Scientist: The target is CcdB, a bacterial toxin that poisons DNA gyrase, and the binder is a nanobody, numbered sequentially along its chain.

Target sequence: MTDQFDVYANVGQNKNIPYVVVVQSKIFDASPRRVVVPLVRKSTHSPTPSRFTPELTVSGHSVILQPLEMTSVPLAALSKPAGSLKDQGQTIIDALDELFTRSFG

Starting nanobody: DVQLVESGGGLVQPGGSLRLSCAASGRISSRHAMGWFRQAPGKAREFVVAINSRGSTNDAVSLEGRFTISRDNAKNTVYLQINSLRPEDTAVYYCASPAVFTSSLRLFELAIDYWGQGTLVTVSS

Predicted structure:
Amino acid sequence: MTDQFDVYANVGQNKNIPYVVVVQSKIFDASPRRVVVPLVRKSTHSPTPSRFTPELTVSGHSVILQPLEMTSVPLAALSKPAGSLKDQGQTIIDALDELFTRSFG
Amino acid sequence: DVQLVESGGGLVQPGGSLRLSCAASGRISSRHAMGWFRQAPGKAREFVVAINSRGSTNDAVSLEGRFTISRDNAKNTVYLQINSLRPEDTAVYYCASPAVFTSSLRLFELAIDYWGQGTLVTVSS
Repeated sequence: MTDQFDVYANVGQNKNIPYVVVVQSKIFDASPRRVVVPLVRKSTHSPTPSRFTPELTVSGHSVILQPLEMTSVPLAALSKPAGSLKDQGQTIIDALDELFTRSFG
Repeated sequence: DVQLVESGGGLVQPGGSLRLSCAASGRISSRHAMGWFRQAPGKAREFVVAINSRGSTNDAVSLEGRFTISRDNAKNTVYLQINSLRPEDTAVYYCASPAVFTSSLRLFELAIDYWGQGTLVTVSS
């Protein structure tokens, strides 16, 4: 069971993507899959954060949301909880709105 | 009713090459991403390489390009070409695929729904 903006550790090998955040609304909880967005590690070579790719903090680590890498994963892959970004949920929603909104500057 | 069936494993000498095959059936088609993982004795399963429906690939950085994935859409089959084999490449190699179509290979490891039974590759002199 997951809530919107719950954070999970990425159990894969890509150490530049330590976490994923669930962006899926609770009305879809019956689905065996969850829509997630990767949170990439901030480094001296990271792109500058923007409204579309905001900087967030997970367990004291600075990470950058990557909406263009949004992915559907099976619920079982979300095995290692790493907190929640619910208190920054509006920032995440605003970034996703940039992805989906037509003609709005 | 999804099946992923690997073949082509065996015993090879260091410096040799092998080509592994994975035949997919059921709901898995040329529109799905597919990839390869491996598990050495006593170690966790690790990502090797993946290919999406458009032929773009993503491989593990540590493998230095020695592992090449390709696909034959007519046969619904993916291949893993392994060159310059080393003893540390000894592992069971697994084919894998998500159940859904995915546009990104960056989270391929998390998206997997189906696994093959595996084929053993042993590299020894």

What is the site like?

Colleague: Every structure and outcome here is a computed prediction, with no assay behind it. The target offers nonpolar side chains, including V11, I17, V20, P38, V73 and P74, alongside polar Q13 and N14, positive R33 and negative E69. The nanobody meets them mainly with its CDR3 loop, where all the edits lie. Each trial is compared with the baseline, the best design so far.

Scientist: What happens with L107→M and A111→L?

Colleague: Predicted binding is much weaker, with no reliable pose. Binder L107 normally nestles against target I17, V20, P38 and T71, while A111 just grazes R33 and the stretch from T71 to P74. Methionine is more flexible than leucine, and leucine needs more room than alanine, so either edit could spoil the fit.

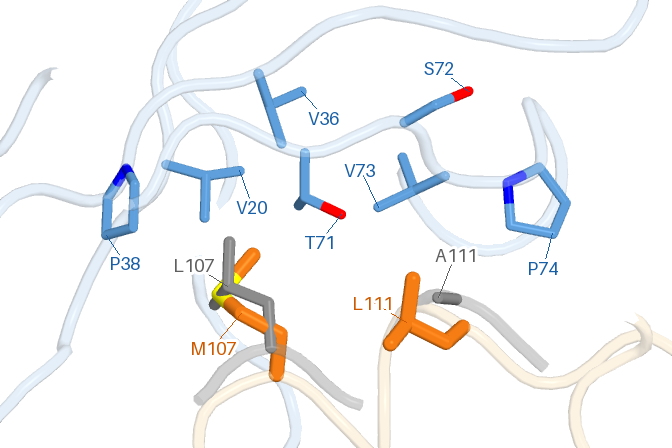
L107→M and A111→L near target V20, P38, T71 and V73, with old side chains gray, new ones orange and target residues blue. Only one of the repeated predictions is pictured each time, with dashes for its possible hydrogen bonds; the discussion ignores those that don't recur across predictions.

Scientist: And L110→M with A111→D?

Colleague: This pair also gives far weaker predicted binding, and its placement is uncertain. Binder L110 rests on target V20, V73 and A77. Methionine keeps that nonpolar character, but aspartate brings a charge beside V73 and P74, where shedding water may be costly.

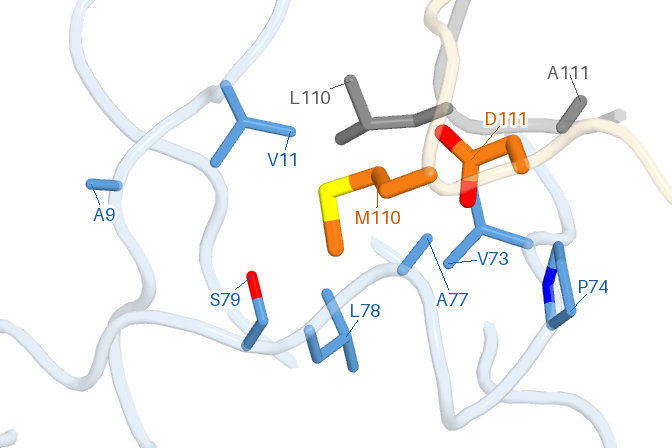
L110→M and A111→D, overlaid on the baseline pose, near target V11, V73, P74 and A77.

Scientist: How about S104→Y and A111→G?

Colleague: Binding is predicted to be much weaker, and no convincing complex forms. Binder S104 hydrogen-bonds to target E69, and tyrosine holds its hydroxyl much farther out. Glycine at 111 may also loosen the loop. The trial cannot separate the two.

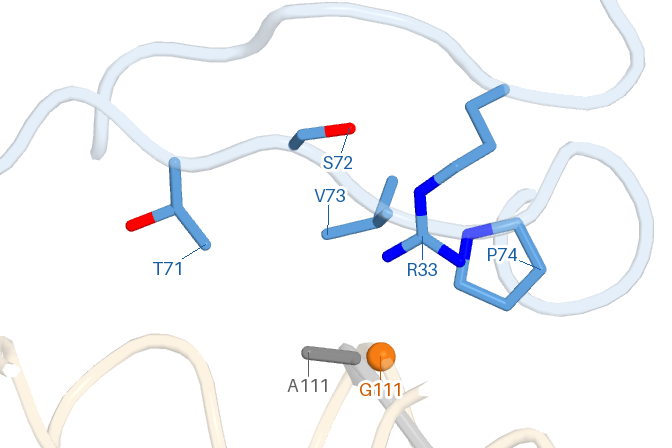
A111→G, overlaid on the baseline pose, near target R33, T71, V73 and P74.

Scientist: What do L107→K and L110→I do?

Colleague: They make predicted binding far weaker, leaving the pose unresolved. Lysine puts a charge where leucine meets the largely nonpolar patch around target I17 and V20. That seems a greater disturbance than reshaping the nonpolar side chain at 110.

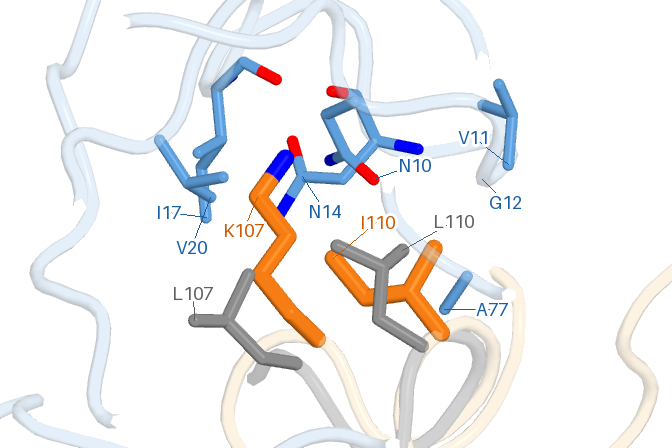
L110→I and L107→K, overlaid on the baseline pose, near target V11, I17, V20 and A77.

Scientist: Suppose we take R106→L and L107→Y.

Colleague: Much weaker binding is predicted, without a dependable pose. Binder R106 lies against target I17 and E69, and leucine offers that acidic neighbour no polar partner. Tyrosine's broad ring may also be a poor fit for the space L107 fills.

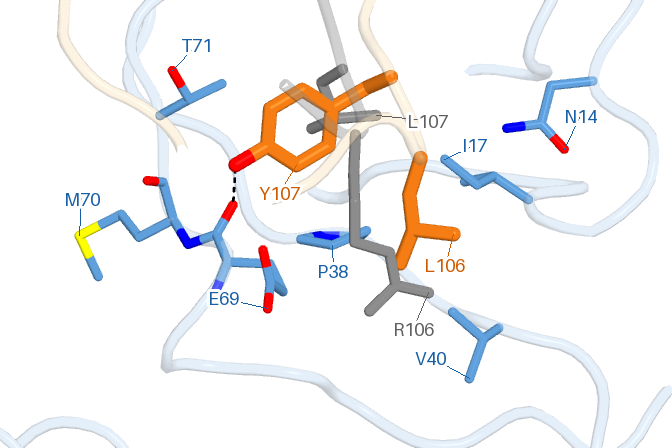
L107→Y and R106→L near target I17, P38, E69 and T71.

Scientist: What about V100→R with E109→L?

Colleague: Predicted binding becomes far weaker, and the docking is unclear. Binder V100 leans on target R33, so arginine could bring like charges together. E109 lies along G12 and Q13 and hydrogen-bonds to the Q13 backbone, a bond that a leucine side chain cannot make.

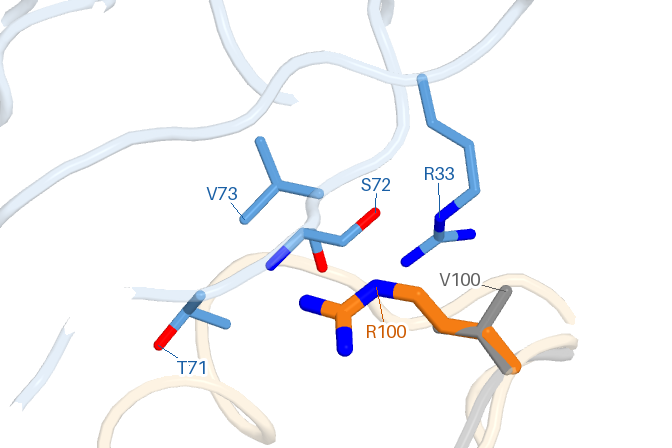
V100→R, overlaid on the baseline pose, near target R33, T71, S72 and V73.

Scientist: And L107→Y paired with I112→V?

Colleague: The prediction is much weaker binding, again with no settled pose. Binder I112 only brushes target P74, so trimming it removes little contact. Tyrosine at 107, shared with an earlier trial, is the likelier problem.

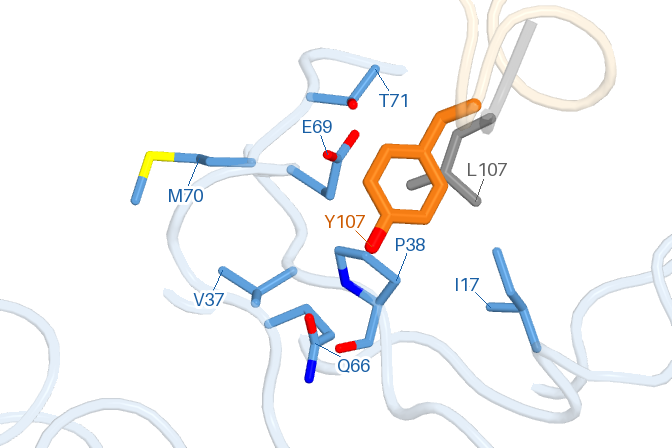
L107→Y, overlaid on the baseline pose, near target I17, P38, E69 and T71.

Scientist: How do L110→V and A111→D fare?

Colleague: Their predicted binding is far weaker, with no trustworthy placement. Valine has less reach toward target V20, V73 and A77, and aspartate again puts a charge beside nonpolar surface. Either could be responsible.

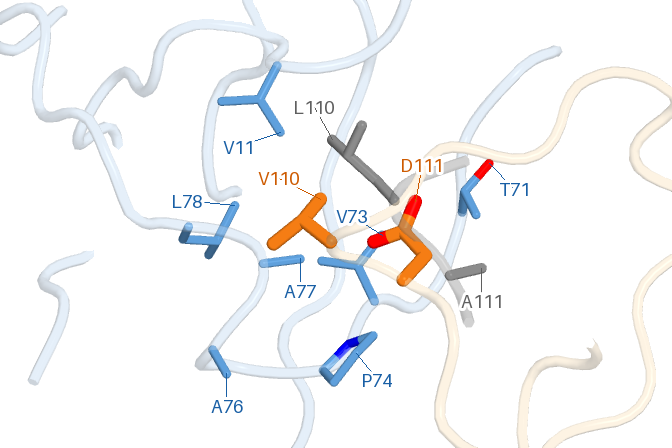
L110→V and A111→D, overlaid on the baseline pose, near target V11, V73, P74 and A77.

Scientist: What comes of E109→D and D113→K?

Colleague: Much weaker predicted binding, and an undetermined pose. Binder D113 forms a salt bridge with target R33, and lysine would turn that attraction into repulsion. The edit at 109 shortens the side chain but keeps its acid, so the charge reversal is the stronger suspect.

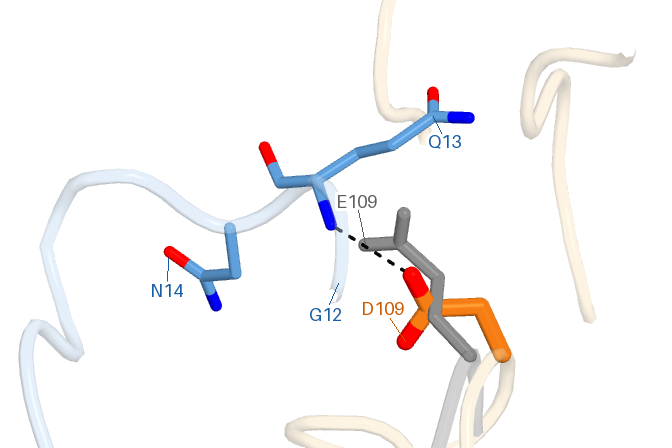
E109→D near target G12, Q13 and N14.

Scientist: What about R106→Q with L110→I?

Colleague: Predicted binding is stronger, and this becomes the baseline. Binder Q106 stays against target E69 but leaves I17. I110 keeps V73 and trades V20 and A77 for V11, while the backbone of binder A111 gains a hydrogen bond to R33. The loop may sit better, though neither edit can take the credit alone. Since I110 is accepted here, lysine probably explains the earlier loss with L107→K.

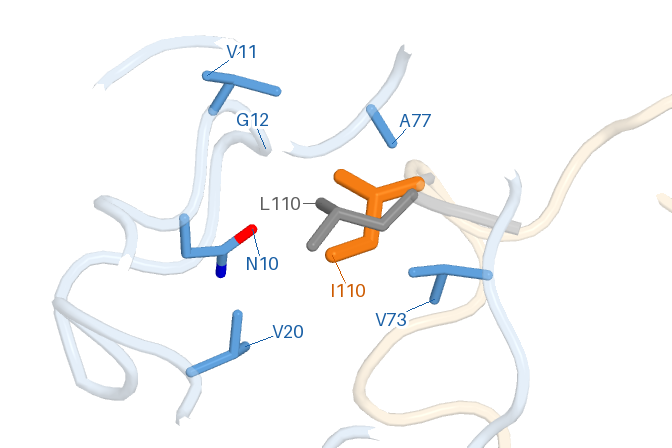
L110→I near target V11, V20, V73 and A77.

Scientist: From there, what do V100→T and I110→L do?

Colleague: Predicted binding is essentially unchanged, so the baseline stays. Threonine, shaped much like valine, still rests on target R33. Leucine exchanges V11 for N10 and A77 while keeping V73. Both swaps appear tolerable, unless their effects cancel.

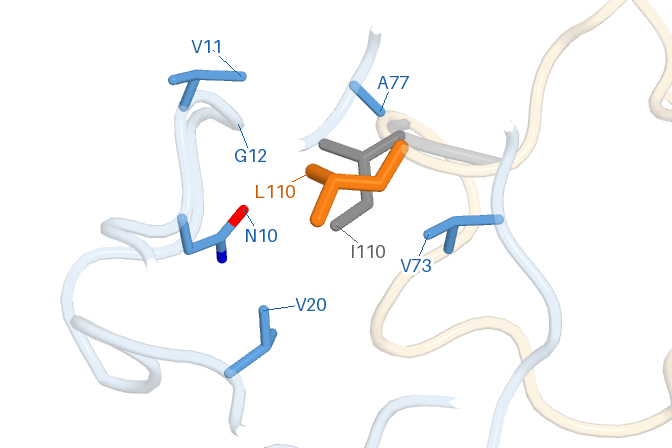
I110→L near target N10, V11, V73 and A77.

Scientist: And L107→R with E109→V?

Colleague: These leave predicted binding much weaker and the pose in doubt. Arginine brings charge and length to the patch around target I17, V20 and P38, while valine removes the acid beside Q13. Both plausibly hurt.

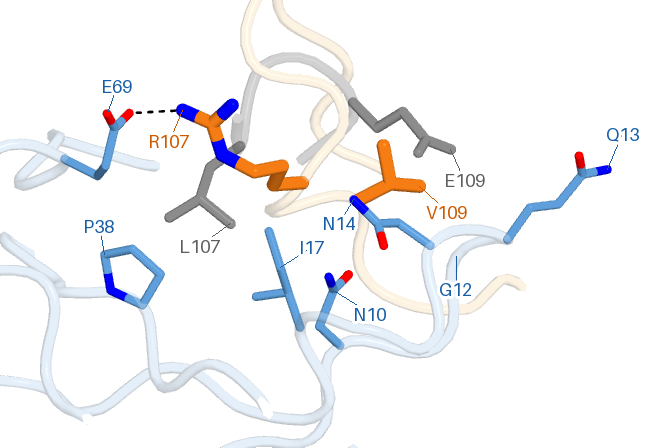
L107→R and E109→V near target G12, Q13, I17 and P38.

Scientist: How about I110→V and D113→S?

Colleague: Far weaker binding is predicted, with no clear way of docking. Valine offers less surface to target V11 and V73, and neutral serine cannot keep the salt bridge to R33. Each edit takes something away, and their shares are unknown.

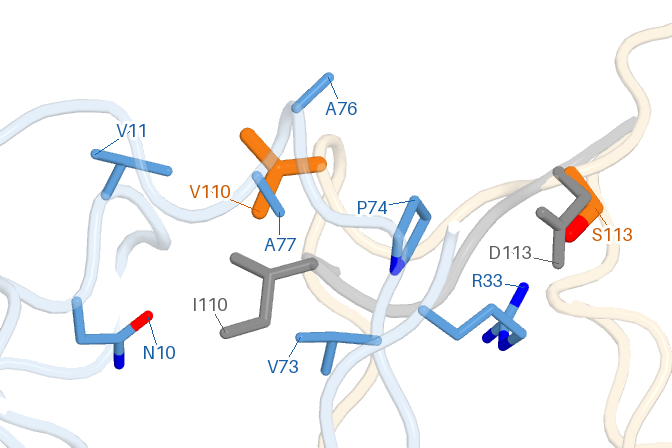
I110→V and D113→S, overlaid on the baseline pose, near target V11, R33, V73 and P74.

Scientist: What happens with S104→G and I110→L?

Colleague: Predicted binding turns much weaker, and no firm pose emerges. In the baseline, binder S104 both touches and hydrogen-bonds to target E69. Glycine loses the hydroxyl and adds flexibility. Because leucine at 110 is tolerated alongside T100, glycine is the likelier cause.

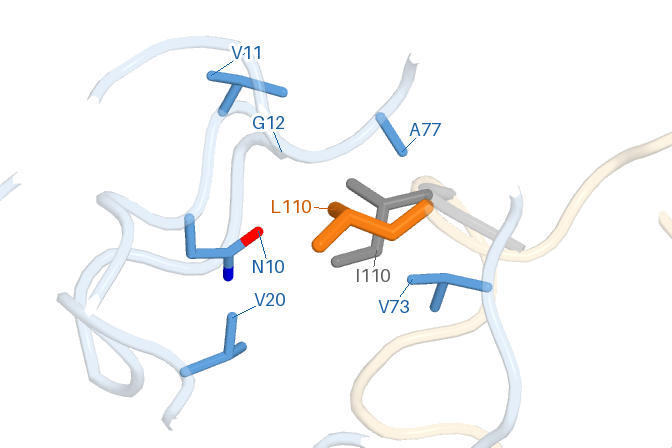
I110→L near target N10, V11, V20 and V73.

Scientist: And I112→V together with D113→E?

Colleague: The pair gives stronger predicted binding and is carried forward. Binder V112, like isoleucine, makes only glancing contact with target P74. E113 keeps the R33 salt bridge and also lies against P74, although the hydrogen bond from binder A111 to R33 disappears. Glutamate's extra reach may help, but it is not tested separately.

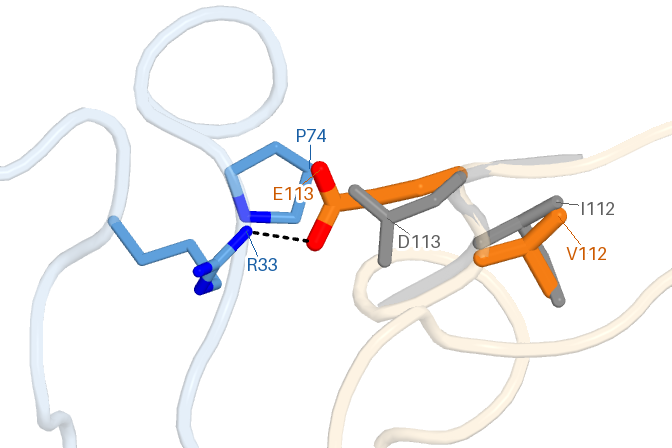
D113→E and I112→V near target R33 and P74.

Scientist: What do Q106→N and I110→L do?

Colleague: Binding is predicted to be weaker, so neither is kept. Binder N106 touches target I17 and hydrogen-bonds to E69, while L110 leaves V11 and lies against N10, V20, V73 and A77. Binder S104 loses its packing against E69, which may matter, but with new contacts appearing too, the loss is not clearly explained.

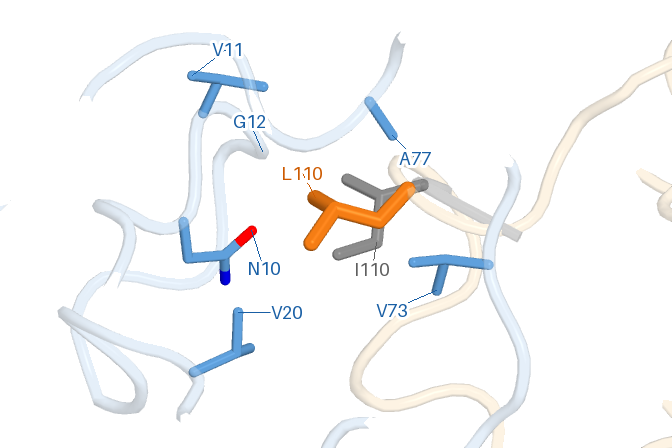
I110→L near target N10, V20, V73 and A77.

Scientist: What about S103→F with E109→D?

Colleague: Predicted binding comes out stronger, and both edits join the baseline. Binder position 103 has no lasting target contact as either serine or phenylalanine. D109 still lies on target G12 and hydrogen-bonds to the Q13 backbone, but no longer packs against Q13. These contacts don't explain the gain. They do show that aspartate can serve here, which further implicates D113→K in the earlier pairing.

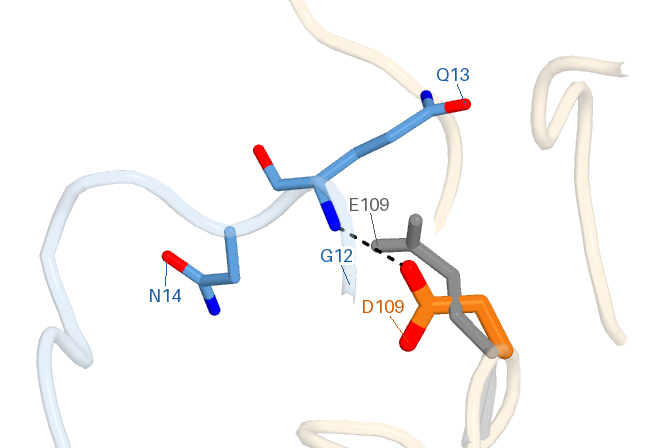
E109→D near target G12, Q13 and N14.

Scientist: Which design is best overall?

Colleague: The one carrying S103→F, R106→Q, E109→D, L110→I, I112→V and D113→E. Its predicted binding is much stronger than at the start, and its interface is modelled with confidence. In that complex, binder Q106 also hydrogen-bonds to target N14, and the backbone of framework residue F47 bonds to Q13.

Final nanobody: DVQLVESGGGLVQPGGSLRLSCAASGRISSRHAMGWFRQAPGKAREFVVAINSRGSTNDAVSLEGRFTISRDNAKNTVYLQINSLRPEDTAVYYCASPAVFTFSLQLFDIAVEYWGQGTLVTVSS

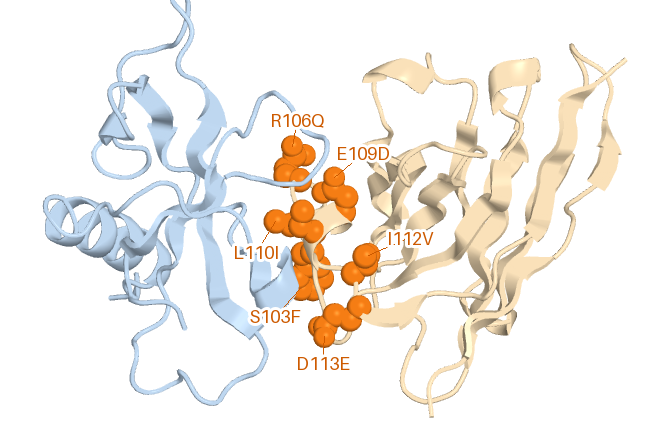
The whole final complex, with the target pale blue, the binder pale orange and side chains that differ from the start as orange spheres.

Scientist: So what does this target want from a binder?

Colleague: The predictions favor a nonpolar centre in CDR3: leucine at 107 against target I17, V20, P38 and T71, and isoleucine or leucine at 110 against V73, with isoleucine in the best design. Around it they favor an acid at 109 by the Q13 backbone, an acid at 113 paired with R33, and serine at 104 and glutamine at 106 beside E69. Valine or threonine suits 100, and alanine suits 111.

They disfavor designs that put charge or an aromatic ring at 107, place positive charge near R33, remove either acid, shrink 110 to valine, or replace S104 or A111. Since every trial pairs two edits, these preferences at single positions remain inferences.